# Nanobody design against Death domain-associated protein 6

The target was human Death domain-associated protein 6.

Target sequence: GPLGSGKKCYKLENEKLFEEFLELCKMQTADHPEVVPFLYNRQQRAHSLFLASAEFCNILSRVLSRARSRPAKLYVYINELCTVLKAHSAKKKLN

Starting nanobody (numbered sequentially): EVQLVESGGGLVQAGGSLRLSCVASGITLSGRLTAWYRQPPGNERDWVATIHDDDTDYADSVKGRFTVSRDNAKNTLYLQMNSLEPEDTATYYCWDFNNEIWGQGTLVTVSS

Structure prediction before any mutation:
């Protein structure tokens, strides 16, 4: 929900969930070493309000849970996360 | 059936240019995380460039010389290769991350 309405799904929880997803990717995309840096760059460019949102928490929790249970679909979840982060891009420092 | 078909490879002198194409069928490339890789003779495949939406990234060895792009209307991924060097000799492959599919590859030979 909005600021101050939710519990641990916000900024700190989202940072933890994102790092967990990155660690999973590091273990499972060794043949494609560019994937983790690309995903990290997308996160670094997203709006801080989205990164702290319950919406992002729900997305991260879902993709992480599914990636752990269906590792063969990992790249589908990576693409989904990249798309969501792009949609909430804050534009890198006006140039 | 999902298919990726690379083309545009050939023999070129060092310093020359080539544009590779990767035509997709059975999937829509718009908005997809896709990449170019290359396999030099007798070596493993190396990452070359990645594109997602309008964001791109490049291996250090090709940065400034190669440009990846996509034409959504033609459902085609491109790799523009300029200032080619003999070390760029390889079979070039496009790759779709979601379906984990390689194309058949297109051979680029750069002569000195």
């Amino acid at each position: 929900g909005p600021l101050g309405s939710g519990k641990k799904c916000y900024k700190l929880e989202n940072e933890k969930l994102f790092e967990e997803f990155l660690e999973l990717c590091k273990m499972q995309t060794a043949d494609h070493p560019e994937v983790v840096p690309f995903l990290y760059n997308r996160q670094q460019r997203a709006h801080s309000l989205f990164l702290a949102s319950a919406e992002f928490c729900n997305i991260l929790s879902r993709v992480l849970s599914r990636a752990r249970s269906r590792p063969a679909k990992l790249y589908v979840y990576i693409n989904e996360l990249c798309t969501v982060l792009k949609a909430h891009s804050a534009k890198k420092k006006l140039n | 059936e999902v298919q990726l078909v690379e083309s545009g490879g050939g023999l070129v002198q060092a310093g020359g240019s080539l544009r590779l194409s990767c035509v997709a069928s059975g999937i829509t490339l718009s908005g997809r995380l896709t990449a170019w890789y290359r396999q030099p003779p007798g070596n493993e495949r190396d990452w070359v460039a990645t594109i997602h939406d309008d964001d791109t990234d490049y291996a250090d060895s090709v940065k400034g010389r190669f440009t990846v792009s996509r034409d959504n209307a033609k459902n085609t991924l491109y790799l523009q290769m300029n200032s080619l060097e003999p070390e760029d000799t390889a079979t070039y492959y496009c790759w779709d991350f979601n379906n984990e599919i390689w194309g058949q590859g297109t051979l680029v030979t750069v002569s000195s």

All structures and outcomes described here were computed, with no experimental measurement.

## CDR2 and the target's basic residues

The first round made the change D53I in the binder's CDR2, where the aspartate had rested against target K86. The calculation strongly favored it, and the variant became the reference, the design to which later changes were applied and compared. I53 also lay against K86, and binder D55 now packed there too. Binder D54 and D55 already formed salt bridges with that lysine, so another acid may have been redundant, whereas isoleucine could cover the nonpolar stem of its side chain.

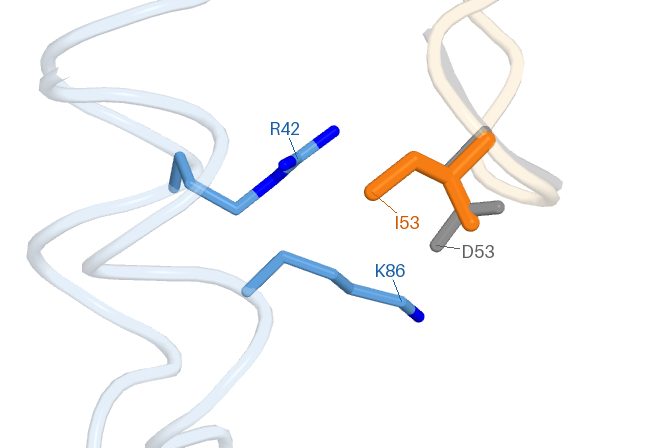
D53I beside target R42 and K86, with the old side chain in gray, the new one in orange and target residues in blue. Dashes in these pictures mark polar contacts in a single prediction; the text counts only contacts that most of the models share.

Round 2 combined H52F and D57E. The histidine had touched target F38, R42, C82 and T83, with hydrogen bonds to R42 and T83, and the aspartate had leaned on F38. The pair was predicted to stabilize the complex, and both changes entered the reference. F52 gave up the hydrogen bonds and packed against F38, C82, T83 and K86, while E57 kept F38 and reached R42 with a salt bridge. A nonpolar ring plausibly suited the surface around F38 and C82, though its contribution could not be separated from that of the longer acid.

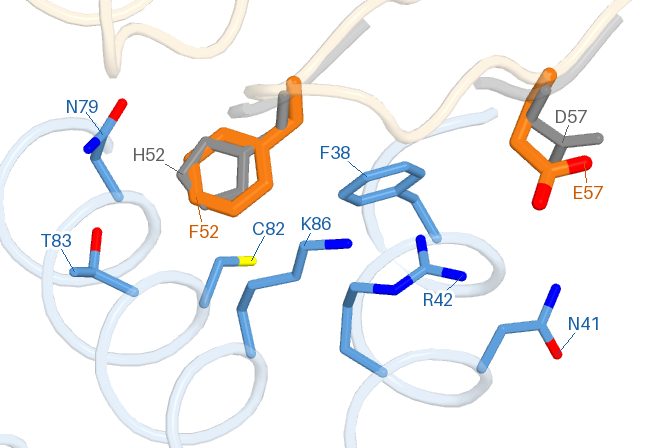
H52F and D57E among target F38, R42, C82, T83 and K86.

## CDR3 together with CDR2

In round 3, CDR3 received F97Y and N98V. F97 had contacted target H32, V35 and Y75, and N98 had lain against V76 and N79. The variant was a better predicted binder and became the new reference. Y97 left H32, kept V35 and Y75, and both packed on and hydrogen-bonded to target E34. V98 touched only N79, and elsewhere binder E57 gained a hydrogen bond to target N41. Adding a hydroxyl beside a carboxylate while keeping the aromatic ring is a reasonable explanation, but neither change was tested alone.

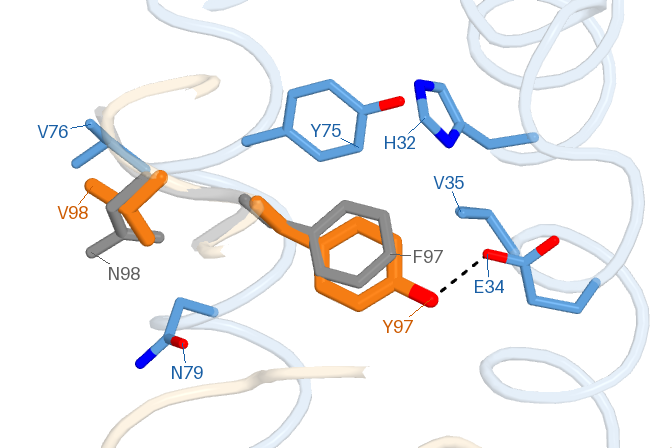
F97Y and N98V with target H32, E34, V35, Y75, V76 and N79.

Round 4 paired the reversion I53D with W95L, replacing an isoleucine that covered target K86 and a tryptophan that sat against target H32. The predicted effect was neutral, and the reference was kept. D53 only grazed K86, and L95 hardly reached H32. The contacts did not explain why this cost so little, given the first round. The value of I53 may have depended on its surroundings, which had since changed.

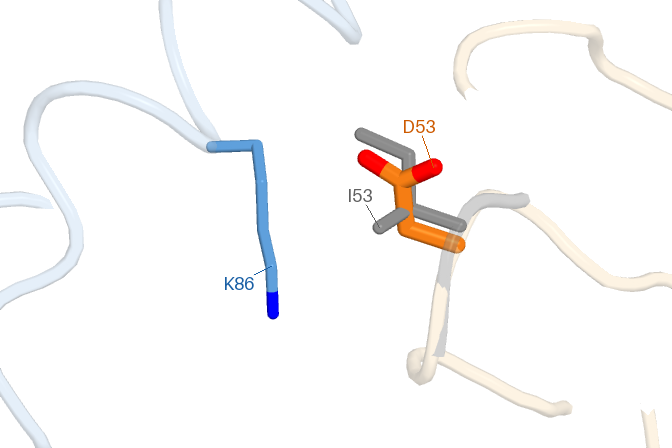
I53D next to target K86.

F52K and Y97L came together in round 5. At this stage F52 packed against target F38, C82 and T83, and Y97 engaged E34, V35 and Y75. This variant was strongly disfavored by the calculation and was dropped. It had no reliably predicted binding position, so new contacts could not be assigned. Lysine would have brought a positive charge near target R42 and K86, and leucine could not have made the hydrogen bond to E34. Either might have been responsible.

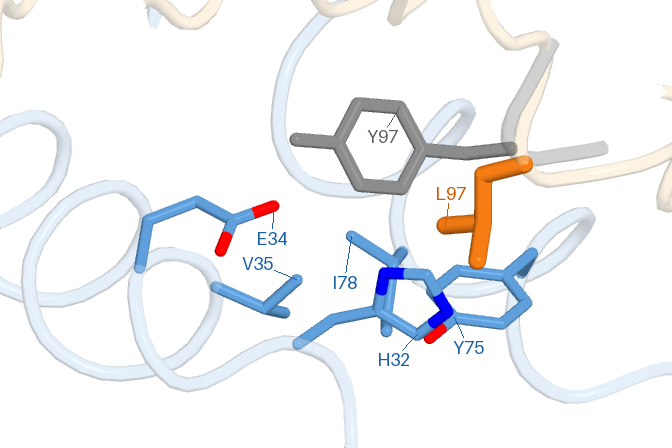
Y97L, with the variant laid onto the earlier design's pose, near target H32, E34, V35, Y75 and I78.

Round 6 reversed a charge with E57R. The glutamate had touched target F38, hydrogen-bonded to N41 and formed a salt bridge with R42. Predicted stability was essentially unchanged, so E57 stayed. The arginine lost those polar links and lay along target P37 and F38, while binder D55 picked up contact with F38. Either the new packing compensated, or the salt bridge had been worth little, as is common for solvent-exposed ion pairs.

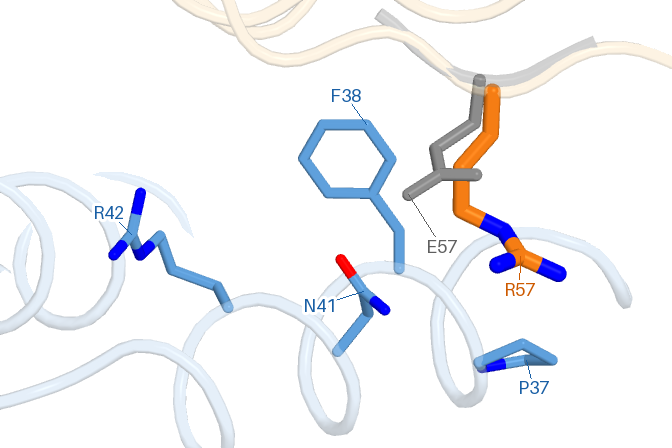
E57R with target P37, F38, N41 and R42.

## CDR1 and its neighbors at the interface

Round 7 tested R32Q in CDR1, where the binder's arginine only brushed target N79. The calculation showed no preference, and the change was not retained. Glutamine made equally faint contact with N79, suggesting that neither the length nor the charge of this side chain mattered much.

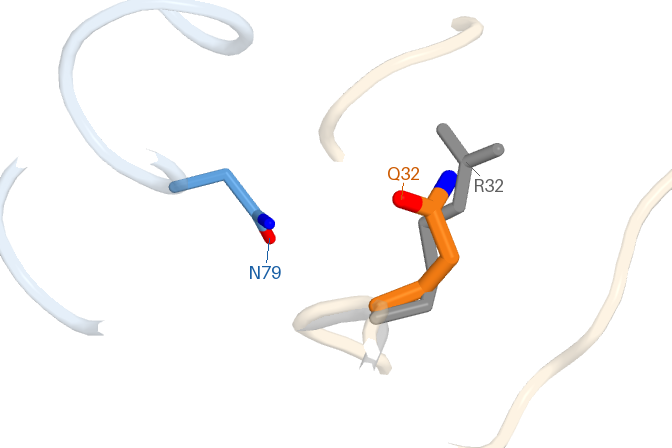
R32Q near target N79.

Round 8 introduced D55L and V98L. D55 had packed against target R42 and K86 and formed salt bridges with R42, R45 and K86, while V98 had touched N79. The predicted effect was strongly negative, and both changes were discarded. L55 still lay against R42 and K86 but could not pair with their charges. L98 spread onto target Y75 and V76 as well as N79. Removing the acid from the middle of a basic cluster seemed the likelier cause, although crowding by L98 could not be excluded.

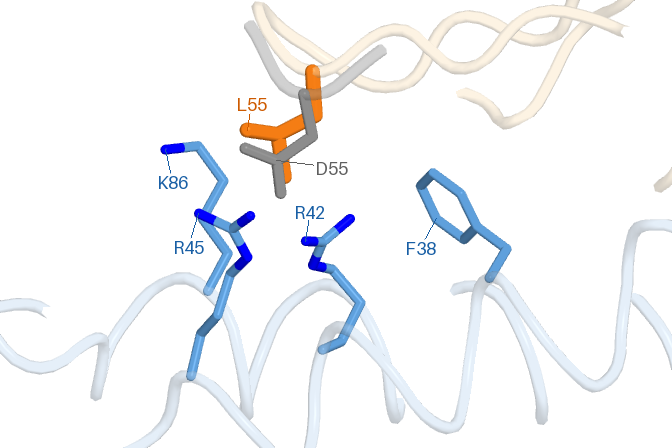
D55L facing target F38, R42, R45 and K86.

Tyrosine went into two positions in round 9, as L33Y and W95Y. L33 had packed on target F38 with its backbone hydrogen-bonded to N79, and W95 had rested on target H32. The result was a much poorer predicted binder, which was set aside. Y33 kept its predecessor's contacts and added V35 and I78, and Y95 both touched and hydrogen-bonded to H32. However, binder Y37 stopped packing on target H32 and E34, and binder E57 lost its bond to N41. The bulkier residue at 33 may have nudged the binder out of its fit, so that local gains came with losses elsewhere.

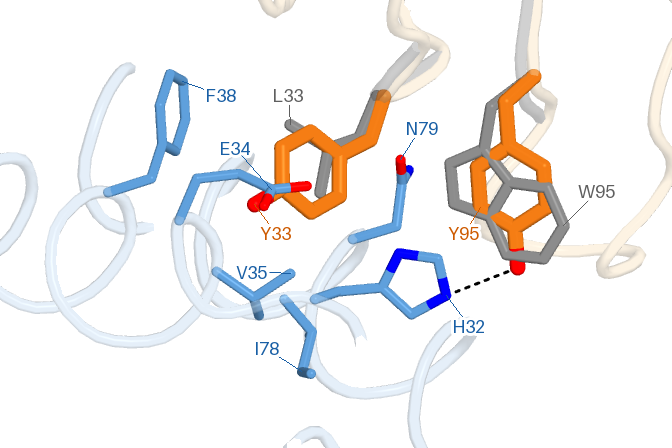
L33Y and W95Y with target H32, E34, V35, F38, I78 and N79.

Round 10 made a single change in CDR3, E100K, at a residue that lay against target Y75. It was predicted neither to stabilize nor to destabilize the complex, and the glutamate remained. Lysine kept the Y75 contact and added a hydrogen bond to the backbone of target A72. The tolerance of opposite charges suggested that the nonpolar stem common to both residues was enough here.

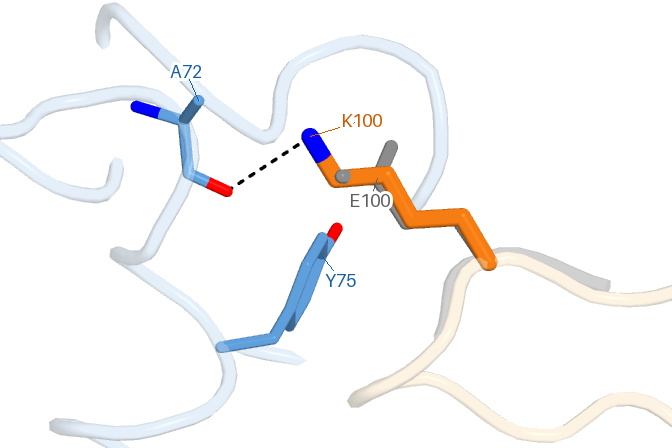
E100K beside target A72 and Y75.

In round 11 the changes were G31D and L33P. Both original residues had made backbone hydrogen bonds to target N79, and L33 had also covered F38. The calculation came out heavily against the pair, which was not kept. No dependable arrangement of the complex emerged. Proline restricts the backbone and has no amide hydrogen to donate, so it may have disrupted the stretch of CDR1 that held N79. The aspartate could also have contributed.

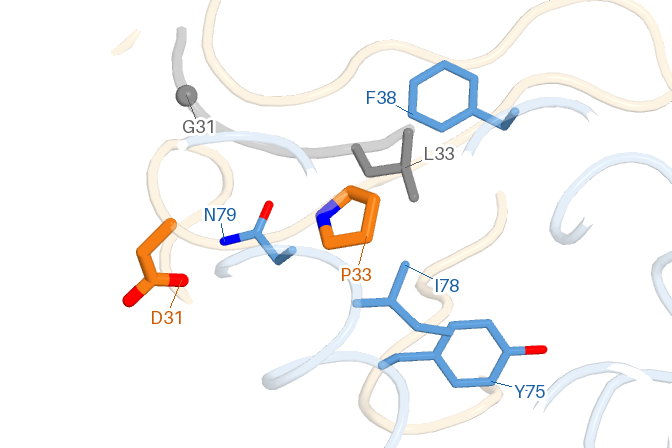
L33P and G31D near target F38, Y75, I78 and N79.

Round 12 tried G31E alone, again at the glycine whose backbone bonded to target N79. The variant was about as good a predicted binder as the reference, which stood. E31 preserved the backbone bond. Position 31 therefore appeared able to accept an acidic side chain, making proline the stronger suspect in the previous round.

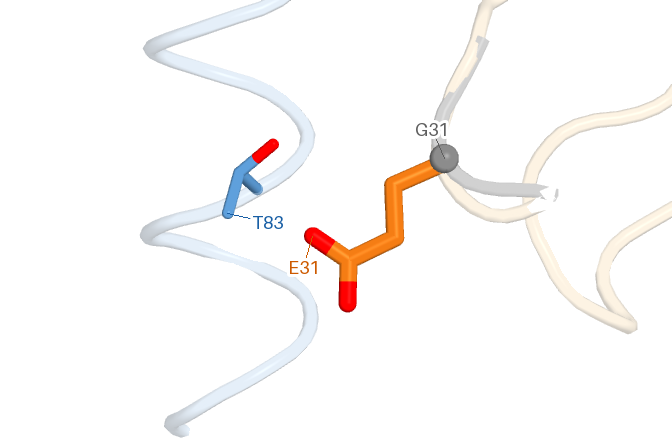
G31E near target T83.

## Around target F38 and H32

Round 13 combined R32H with E57D. Binder R32 had minimal contact with target N79, whereas E57 engaged F38, N41 and R42. The predicted effect was negligible, and neither change was adopted. The new histidine scarcely touched N79, the shorter D57 kept only F38, and binder Y37 lost its packing on target E34. As with E57R, the polar links from position 57 seemed dispensable. That hinted, without proving it, that F52 had mattered more in round 2.

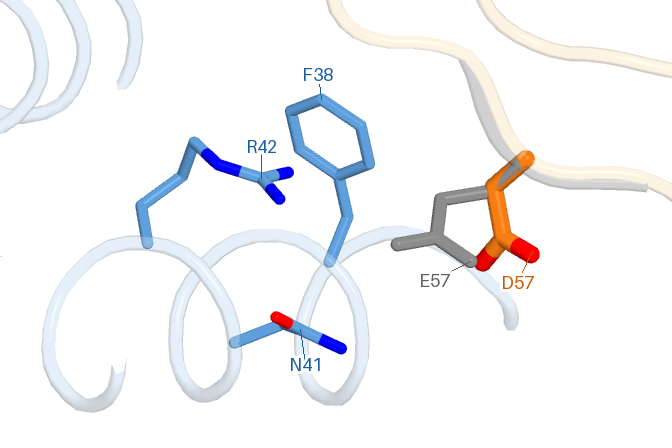
E57D with target F38, N41 and R42.

W95T, in round 14, replaced the tryptophan that packed on target H32. The change was predicted to destabilize the complex and was rejected. Threonine made no consistent contact with the target, though binder D55 gained packing on F38. This small polar residue probably left H32 less well covered. Leucine had been tolerated alongside I53D despite little contact, so the position may have needed nonpolar bulk more than tryptophan itself.

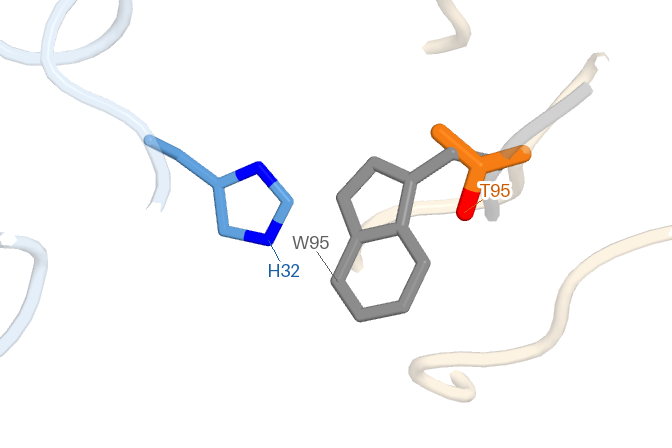
W95T next to target H32.

Round 15 brought L33F and D55S, altering the leucine on target F38 and the aspartate paired with target R42, R45 and K86. Together they were strongly disfavored by the calculation, leaving the reference in place. F33 held F38 and the backbone bond to N79 and also reached I78. S55 formed no salt bridges and only skimmed F38, R42 and K86. Lost charge pairing and an oversized ring were both plausible causes, and this variant could not distinguish them.

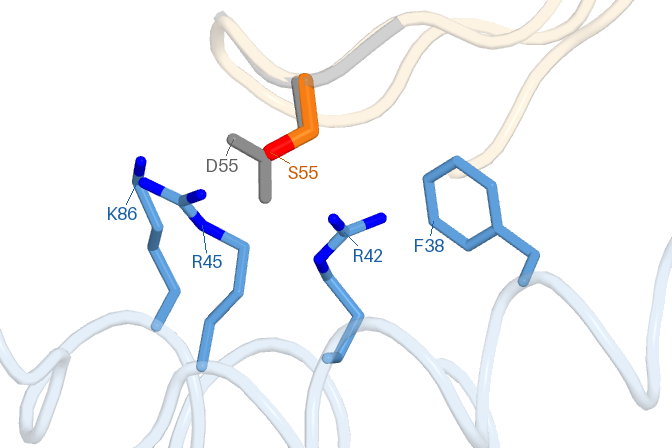
D55S facing target F38, R42, R45 and K86.

Round 16 joined L33Y to E100M. L33 had contacted target F38 and, through its backbone, N79, while E100 had lain on Y75. The predicted effect was large and negative, and the variant was not carried forward. M100 still packed on Y75, and Y33 touched F38 and I78. The backbone bonds from binder positions 31 and 33 to N79 both disappeared, as did the bond from E57 to N41. Since position 100 had already tolerated lysine, the likelier explanation was that tyrosine displaced CDR1.

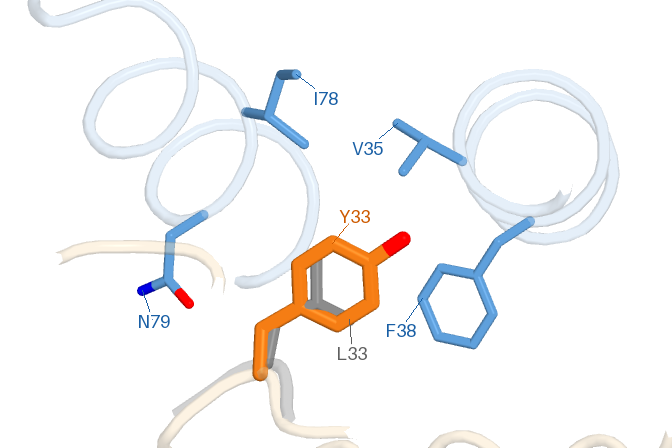
L33Y among target V35, F38, I78 and N79.

## The interface as a whole

The best design was the reference established in round 3, carrying H52F, D53I, D57E, F97Y and N98V. It was a much better predicted binder than the starting nanobody, and its interface was modelled with confidence.

Final sequence: EVQLVESGGGLVQAGGSLRLSCVASGITLSGRLTAWYRQPPGNERDWVATIFIDDTEYADSVKGRFTVSRDNAKNTLYLQMNSLEPEDTATYYCWDYVNEIWGQGTLVTVSS

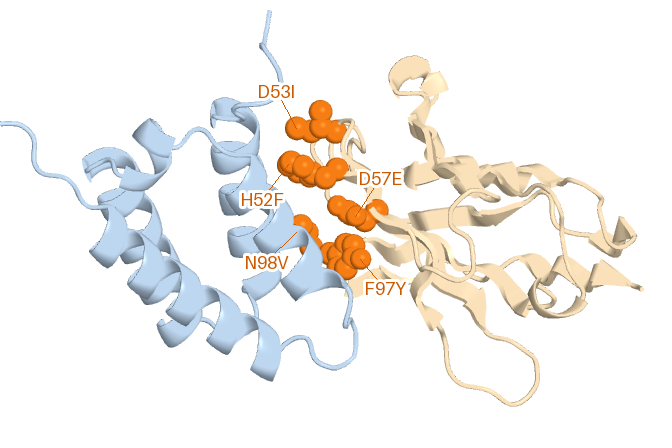
The final complex, with the target in pale blue, the binder in pale orange and the side chains that differ from the start as orange spheres.

The predictions favored acidic binder residues facing the target's R42, R45 and K86, with D55 at the center and D54 beside it. Around them, they favored nonpolar side chains: F52 against target F38, C82 and T83, and I53 along K86, although the benefit of I53 appeared to depend on context. In CDR1, they favored L33 on target F38 and a backbone able to hydrogen-bond to N79. On the other side of the interface, the preferred design placed Y97 against target E34, V35 and Y75, V98 on N79, and a bulky nonpolar residue at 95 over target H32. Framework Y37, W47 and W102 also contacted the H32 and E34 patch but were never varied.

Binder positions 31, 32, 57 and 100 accepted other polar or charged residues without predicted gain. The calculations argued against threonine at 95 and against variants with an aromatic residue or proline at 33, an uncharged residue at 55, or lysine at 52 with leucine at 97. Apart from W95T, these warnings came from paired changes, so the blame on any one position remained an inference.